The target is a DUF3310 domain-containing protein from Staphylococcus.

Target sequence: MRISDLKRNDVIRIFGLEKPTSSLAIVEKTEGINKFNGIYFWAEVETEDGRTILIDDSWDFEKVNEPFTRKVDMQEERDVVNKPKHYTYGDIEVIDYIEQVTKNYKPELAFAIGNAIKYISRANHKNGKEDLDKARWYLERAFEKWED

Starting minibinder: SRRERAVERAAAWLIRAARLFARLGLLDDDGRQFLADEGREMLLESGEFDDVEVRVFPNAQNPNVVRVPIRADGEPADMEVIDLTEQ

A model of the two together, with the target as the first chain:
Amino acid sequence: MRISDLKRNDVIRIFGLEKPTSSLAIVEKTEGINKFNGIYFWAEVETEDGRTILIDDSWDFEKVNEPFTRKVDMQEERDVVNKPKHYTYGDIEVIDYIEQVTKNYKPELAFAIGNAIKYISRANHKNGKEDLDKARWYLERAFEKWED
Amino acid sequence: SRRERAVERAAAWLIRAARLFARLGLLDDDGRQFLADEGREMLLESGEFDDVEVRVFPNAQNPNVVRVPIRADGEPADMEVIDLTEQ
């Protein structure tokens, strides 16, 4: 069965997922784009545990006639989905900076330092003090893990 | 076109950033969201789009791959299938 045979609200069974041998999912949407020497089709599906995953024609699935209850209630996006205008200045430079700084750190330190830089760089134009607080937390993690 | 070039620039950045985050162990749920947000903001700041959605999906069948659908103005604009083990 192919993705192009699916439509929104189709219920499918997916085989070979890591934890159960099969899983029910409901199709949220299907899309396609001209790429990879053809049309690449994919579907966004909600699994029984409420996660959204992406499948394509390389996946083993079948359409089934079974009931499915979405875990996404009638709840819209949060009442306070605050998506402020994002003015990201030098985002490409931030990732290059993270790469340069973390290149020679041990993995656990690189993780903490990389996250700290990420949140510092975004605080002024995204979540303000909340991002600063996250950056502090990761710096404290780096400090705790530092070995002399 | 200018729109296509903007998407190509964001896609190139996302590929490089996803591979970096994977090497650093930063590509957990939080890291994938960070990359999605930055990619979205790159596209919005290009001035070519009114509405952009970028998502970074782990692949349950292959942990070395993420897929990045990009939507702009209600339509699919790109899909990147990223091998996290390449440079």

Every structure and effect described here comes from computer prediction, not from measurement.

## Mutant 1

The binder's Phe21 rests on target Ile95, its Leu26 on Gly114 and Asn115, and its Val81 on Phe36 and Tyr40. Can you tell whether F21M, L26E and V81T improve predicted affinity?

Result: No, it drops. No reliable bound arrangement emerges. Polar groups at two packing sites may be responsible, but the mutations cannot be separated.

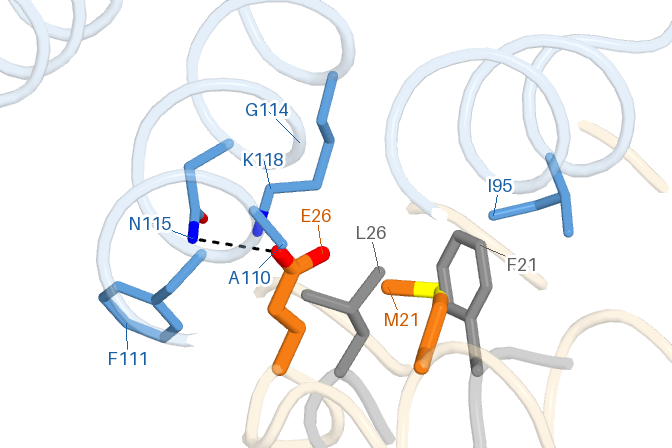
L26E and F21M near target Ile95, Gly114 and Asn115, with old side chains gray, new ones orange and target residues blue. Each close-up shows one of several predicted models, with close polar atoms joined by dashes; the text follows the consensus of the predictions, so the two can differ.

## Mutant 2

Met79, on the binder's third strand, lies against target Tyr40 and Trp42 and makes a backbone hydrogen bond to Lys35. What happens to predicted binding with M79W?

Result: It falls sharply. The binder's placement becomes uncertain, perhaps because rigid, bulky tryptophan cannot fit where flexible methionine does.

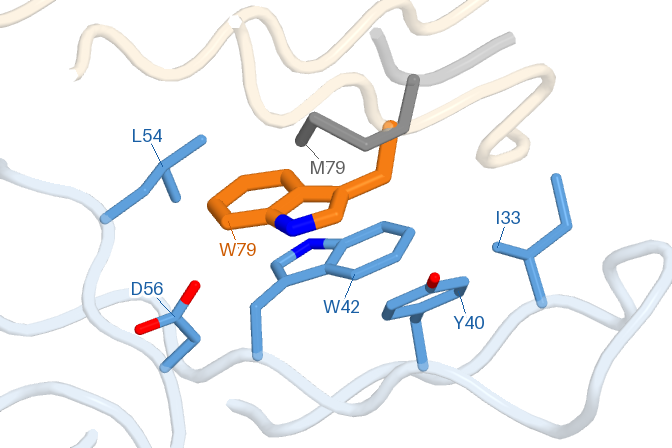
M79W beside target Tyr40, Trp42 and Leu54.

## Mutant 3

Binder loop residue Asn59 only grazes target Trp59. If we make N59H, do we lose predicted affinity?

Result: No, it holds about steady. The histidine ring and neighboring Ala60 now meet Trp59, and binder Gln61 hydrogen-bonds to the backbone of target Gly16. These additions bring no clear benefit, so we keep the starting design.

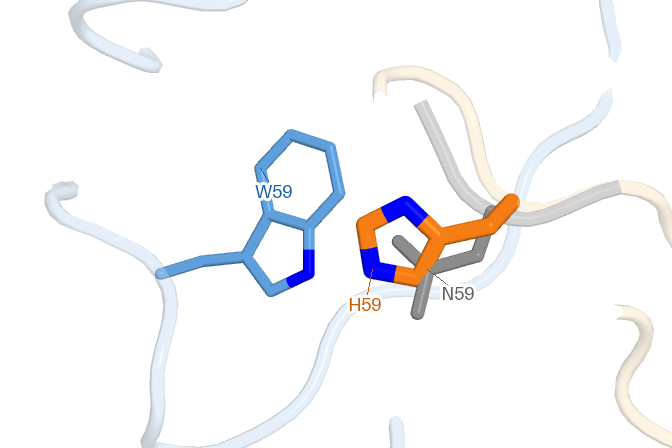
N59H next to target Trp59.

## Mutant 4

Binder Leu24 touches target Thr102, Pro69 sits against Trp42 and Leu54, and Glu80 forms a salt bridge with Lys35. Is predicted binding worse or better with L24E, P69D and E80D?

Result: Much worse. The complex can no longer be modelled with confidence. Two nonpolar contact residues become charged, and shedding water from unpaired charges is probably costly.

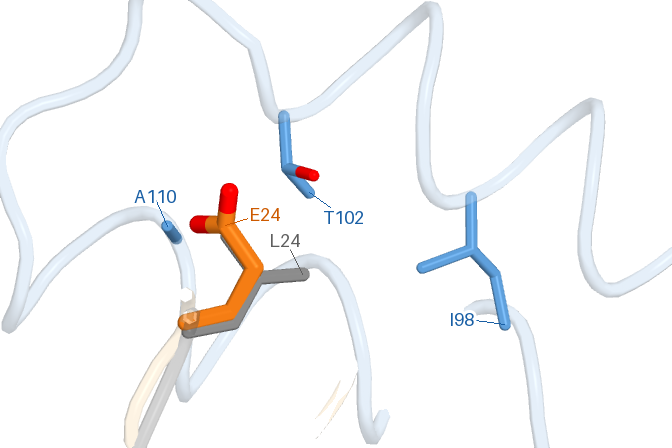
L24E overlaid on the earlier pose, near target Ile98 and Thr102.

## Mutant 5

Three binder strand arginines form salt bridges with the target: Arg55 with Glu44, Arg67 with Asp56, and Arg71 with Glu31. Arg67 also contacts Leu54, while Arg71 lies near the like-charged Lys29. Rate R55K, R67Y and R71Y for predicted binding: helps, hurts, or neutral?

Result: Helps greatly, making this the best design so far. Lys55 keeps the Glu44 bridge, though it lies near Lys29. Tyr67 covers target Leu54 and Asp56 and hydrogen-bonds to Trp59. Tyr71 rests on Lys29, Glu31 and Trp42, hydrogen-bonding to Trp42 and Glu44. Tyrosine's ring and hydroxyl plausibly suit this mix of nonpolar and polar groups, although the credit belongs to the trio.

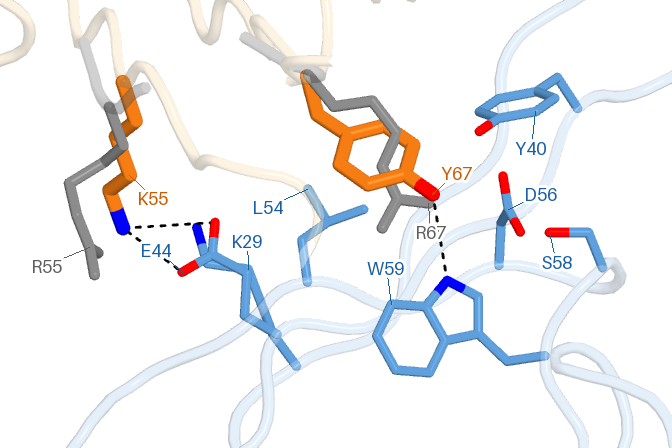
R67Y and R55K among target Glu44, Leu54, Asp56 and Trp59.

## Mutant 6

Binder Glu80 pairs with target Lys35. Would you say E80N improves predicted affinity over the best design so far?

Result: No, it is roughly unchanged, and we keep Glu80. Asparagine hydrogen-bonds to the same lysine, suggesting that a neutral polar partner suffices.

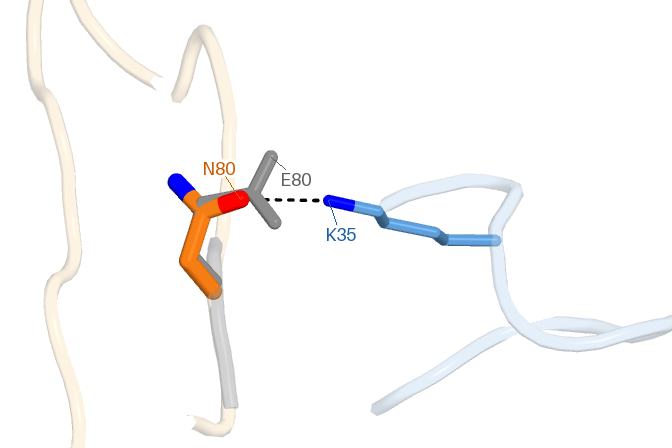
E80N beside target Lys35.

## Mutant 7

Binder Leu20 leans on target Ile95 and Glu99, Pro69 on Trp42 and Leu54, and Glu80 bridges to Lys35. What happens to predicted binding in the L20K, P69F, E80A mutant?

Result: It goes far down, with no trustworthy pose. As in mutant 4, Pro69 is replaced, hinting that its compact ring fits closely, but the other mutations could also be responsible.

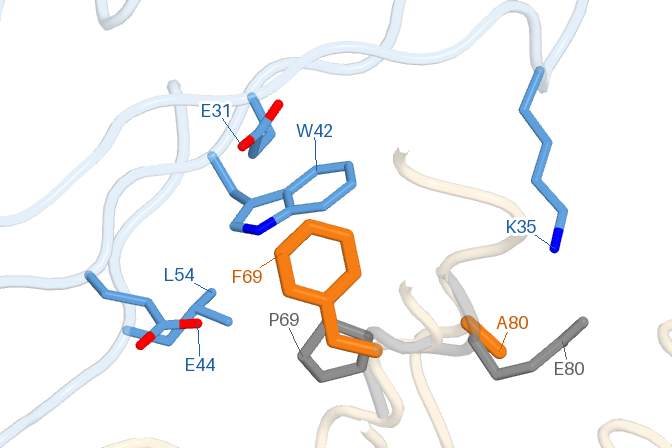
P69F and E80A superposed on the earlier pose, near target Lys35, Trp42 and Leu54.

## Mutant 8

Phe34, on the binder's second helix, contacts target Val94 and Arg122. If we make F34W, do we lose predicted affinity?

Result: No, it is about the same, and Phe34 stays. Tryptophan also reaches target Ile95 and Lys118, but binder Leu26 leaves Ile98 and Asp30 stops packing against Arg122. The gains and losses may cancel.

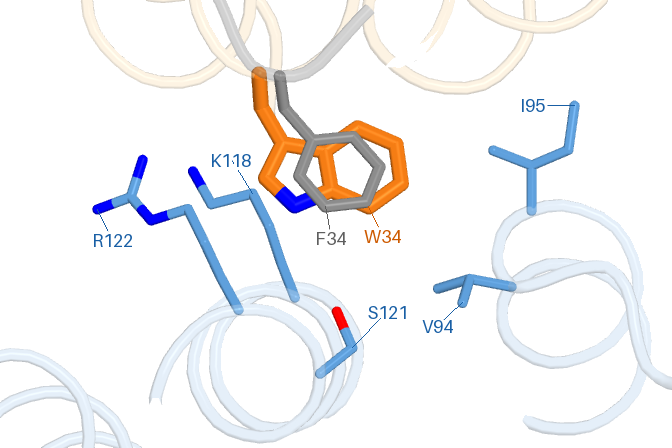
F34W among target Val94, Ile95, Lys118 and Arg122.

## Mutant 9

On the binder's third strand, Pro76 nestles against target Glu31, Ile33 and Trp42, while Asp78 and Glu80 both pair with Lys35. Is predicted binding worse or better with P76N, D78W and E80Q?

Result: Worse. Asn76 and Gln80 find no lasting partner, Trp78 merely brushes Ile33 and Trp42, and binder Met79 loses its backbone bond to Lys35. The strand's hold appears to loosen, despite new packing by its Ala77.

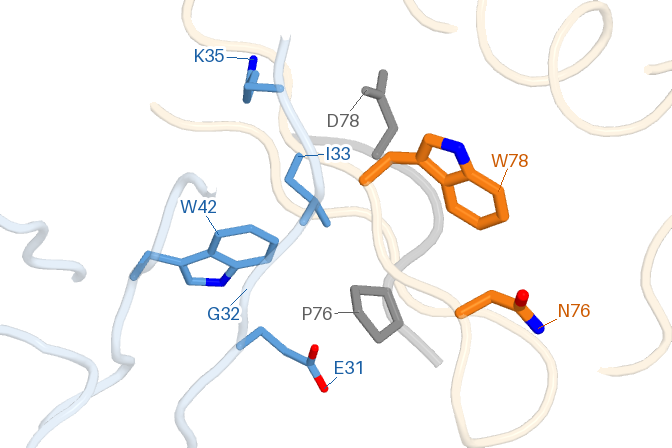
P76N and D78W near target Glu31, Ile33, Lys35 and Trp42.

## Mutant 10

Binder Leu20 contacts target Ile95 and Glu99, Asp78 pairs with Lys35, and Met79 lies on Tyr40, Trp42 and Leu54. How would you rate L20R, D78G and M79F for predicted binding?

Result: They hurt. Phe79 preserves methionine's contacts, but Gly78 gives up the salt bridge, Arg20 disengages, and binder Arg16 and Ala17 lose their target partners. Those losses are likelier causes than the phenylalanine.

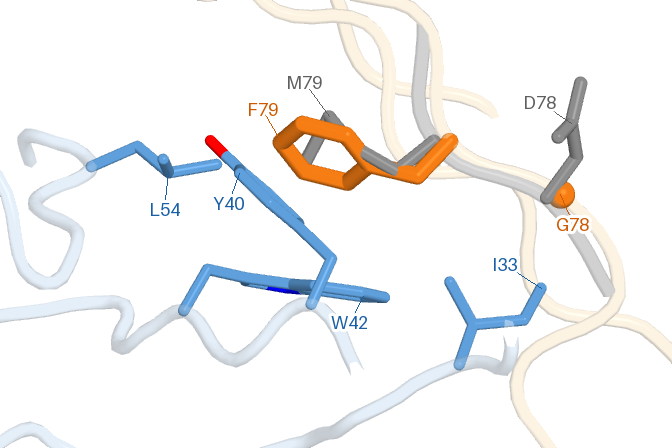
M79F and D78G near target Tyr40, Trp42 and Leu54, with the old binder overlaid on the new pose.

## Mutant 11

Binder Leu35 has no stable target contact, Ala60 touches target Trp59, and Pro76 meets Glu31, Ile33 and Trp42. Can you tell whether L35I, A60R and P76R improve predicted affinity?

Result: No, it drops steeply, and no dependable complex is found. Long, charged arginines may crowd sites that suit small nonpolar residues.

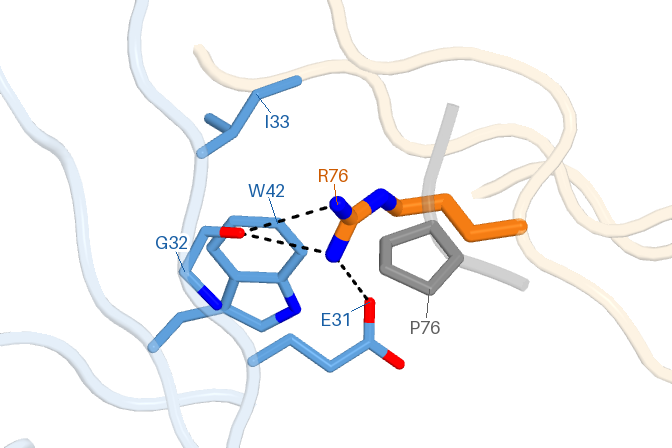
P76R near target Glu31, Ile33 and Trp42.

## Mutant 12

Phe57, on the binder's first strand, covers target Glu44, Thr52, Ile53 and Leu54. Binder Tyr71 engages Lys29, Glu31, Trp42 and Glu44, and Glu80 pairs with Lys35. What happens to predicted binding with F57R, Y71A and E80K?

Result: It falls a long way. Arg57 retains only Leu54, Ala71 loses touch, and Lys80 puts a positive charge beside Lys35. Lost aromatic packing and repulsion probably add together.

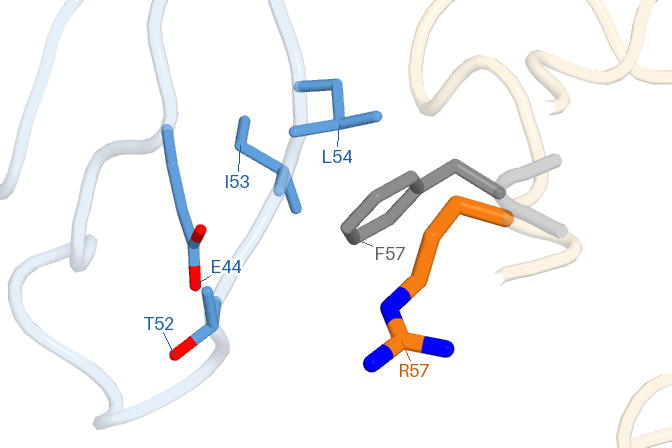
F57R against target Glu44, Thr52, Ile53 and Leu54.

## Mutant 13

Glu41, on the binder's second helix, skims target Lys85. If we make E41R, do we lose predicted affinity?

Result: No, we gain it, and this becomes the best design so far. Arg41 itself has no steady partner. The binder shifts, its Asp30 pairs with target Lys118, and its first helix loses contacts with Ile95 and Asp96. These changes do not explain the gain.

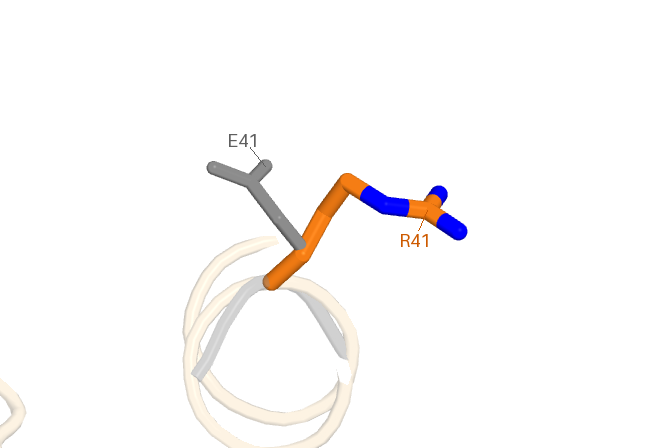
E41R with the old binder laid onto the new pose and no target residue close enough to draw.

## Mutant 14

In the binder's loops, Asp28 and Glu86 make no lasting target contact, and Asn59 grazes target Trp59. Is predicted binding worse or better with D28A, N59H and E86L?

Result: Better, and all three carry forward. The pose moves again, His59 settles on Trp59, and binder Gln61 bonds to the backbone of target Gly16. Ala28 and Leu86 remain unengaged. N59H alone was neutral in mutant 3, so the gain may depend on the other mutations or the changed background.

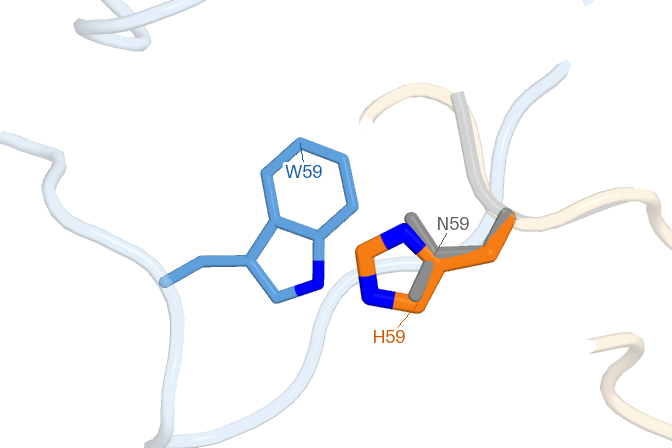
N59H beside target Trp59, with the old binder superposed on the new pose.

## Mutant 15

Binder Lys55 lies along target Glu44 and forms a salt bridge with it, close to Lys29. Rate K55G for predicted binding: helps, hurts, or neutral?

Result: Hurts badly, leaving the binding arrangement unresolved. Glycine removes both the bridge and the packing, and its flexibility may also weaken the strand.

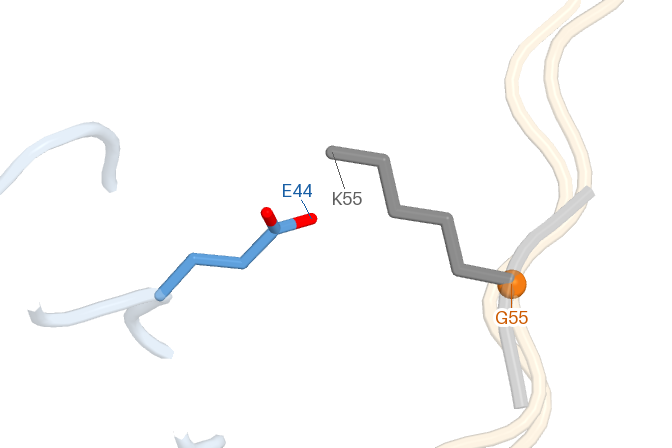
K55G overlaid on the earlier pose, beside target Glu44.

## Mutant 16

Binder Asp30 and Arg41 have no steady target partners, while His59 rests on target Trp59. Would you say D30N, R41Y and H59I improve predicted affinity?

Result: No, it declines sharply. Asn30 and Tyr41 stay unengaged, and Ile59 still touches Trp59. However, binder Ala60 leaves target Ile53 and Trp59, and Gln61 loses its bond to the Phe15 backbone. Branched isoleucine may distort the loop, though losing Arg41 could also matter.

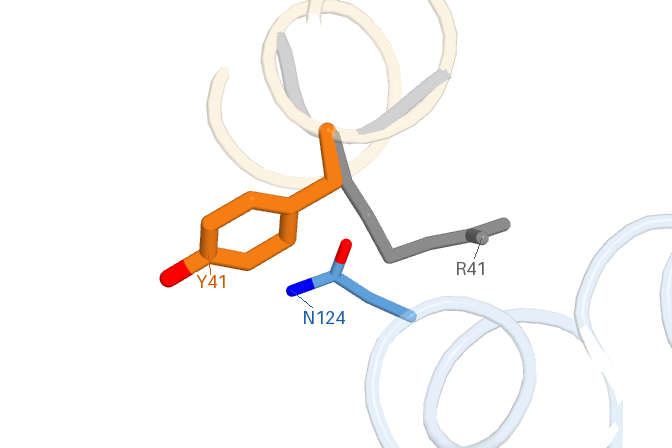
R41Y near target Asn124, with the old binder overlaid on the new pose.

## Mutant 17

Trp13 and Arg23, on the binder's first helix, now lack stable target contacts, while Lys55 pairs with target Glu44. What happens to predicted binding with W13M, R23K and K55N?

Result: It goes down substantially. Short, neutral Asn55 hardly reaches Glu44, and the pose shifts, bringing binder Glu38 near the like-charged target Glu93. Together with K55G, this suggests that the salt bridge matters.

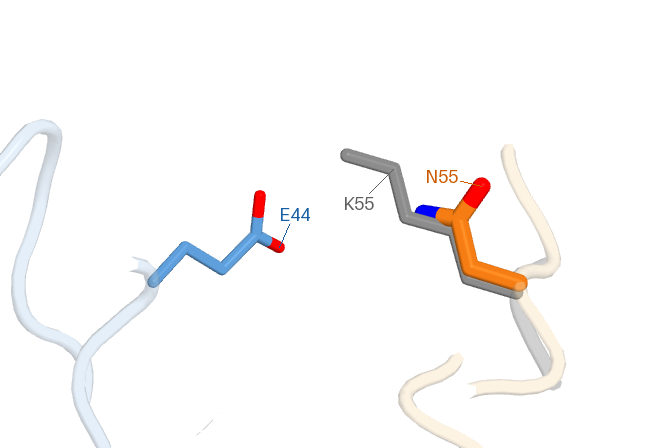
K55N beside target Glu44.

## What this target wants

The best design overall is mutant 14, carrying D28A, E41R, R55K, N59H, R67Y, R71Y and E86L. It is predicted to bind far better than the start, with a confidently modelled interface.

Final sequence: SRRERAVERAAAWLIRAARLFARLGLLADDGRQFLADEGRRMLLESGEFDDVEVKVFPHAQNPNVVYVPIYADGEPADMEVIDLTLQ

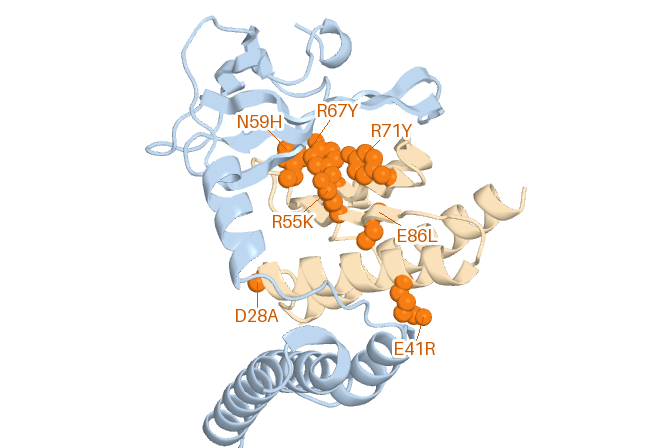
The final complex, with the target pale blue, the binder pale orange and side chains that differ from the start as orange spheres.

The predictions favor an interface carried by the binder's strands and the loop at positions 59 to 61, with little direct helix contact beyond Phe34 on target Tyr89. They favor aromatics at binder positions 57, 67 and 71, covering the target surface around Trp42, Glu44 and Leu54, with tyrosine hydroxyls at the latter two positions supplying hydrogen bonds. Compact prolines at 69 and 76 and methionine at 79 complete the packing.

Binder position 55 appears to need a long, positive side chain for target Glu44. Positions 78 and 80 suit acids facing Lys35, although asparagine serves at 80. His59, Ala60 and Gln61 fit against target Trp59, and Arg41 is favored for reasons the contacts leave open.

The predictions disfavor tryptophan at 79 and glycine at 55. Less certainly, since the mutations came in groups, they warn against replacing either proline, stripping the aromatics, adding charges at nonpolar contacts, or placing a positive residue beside target Lys35.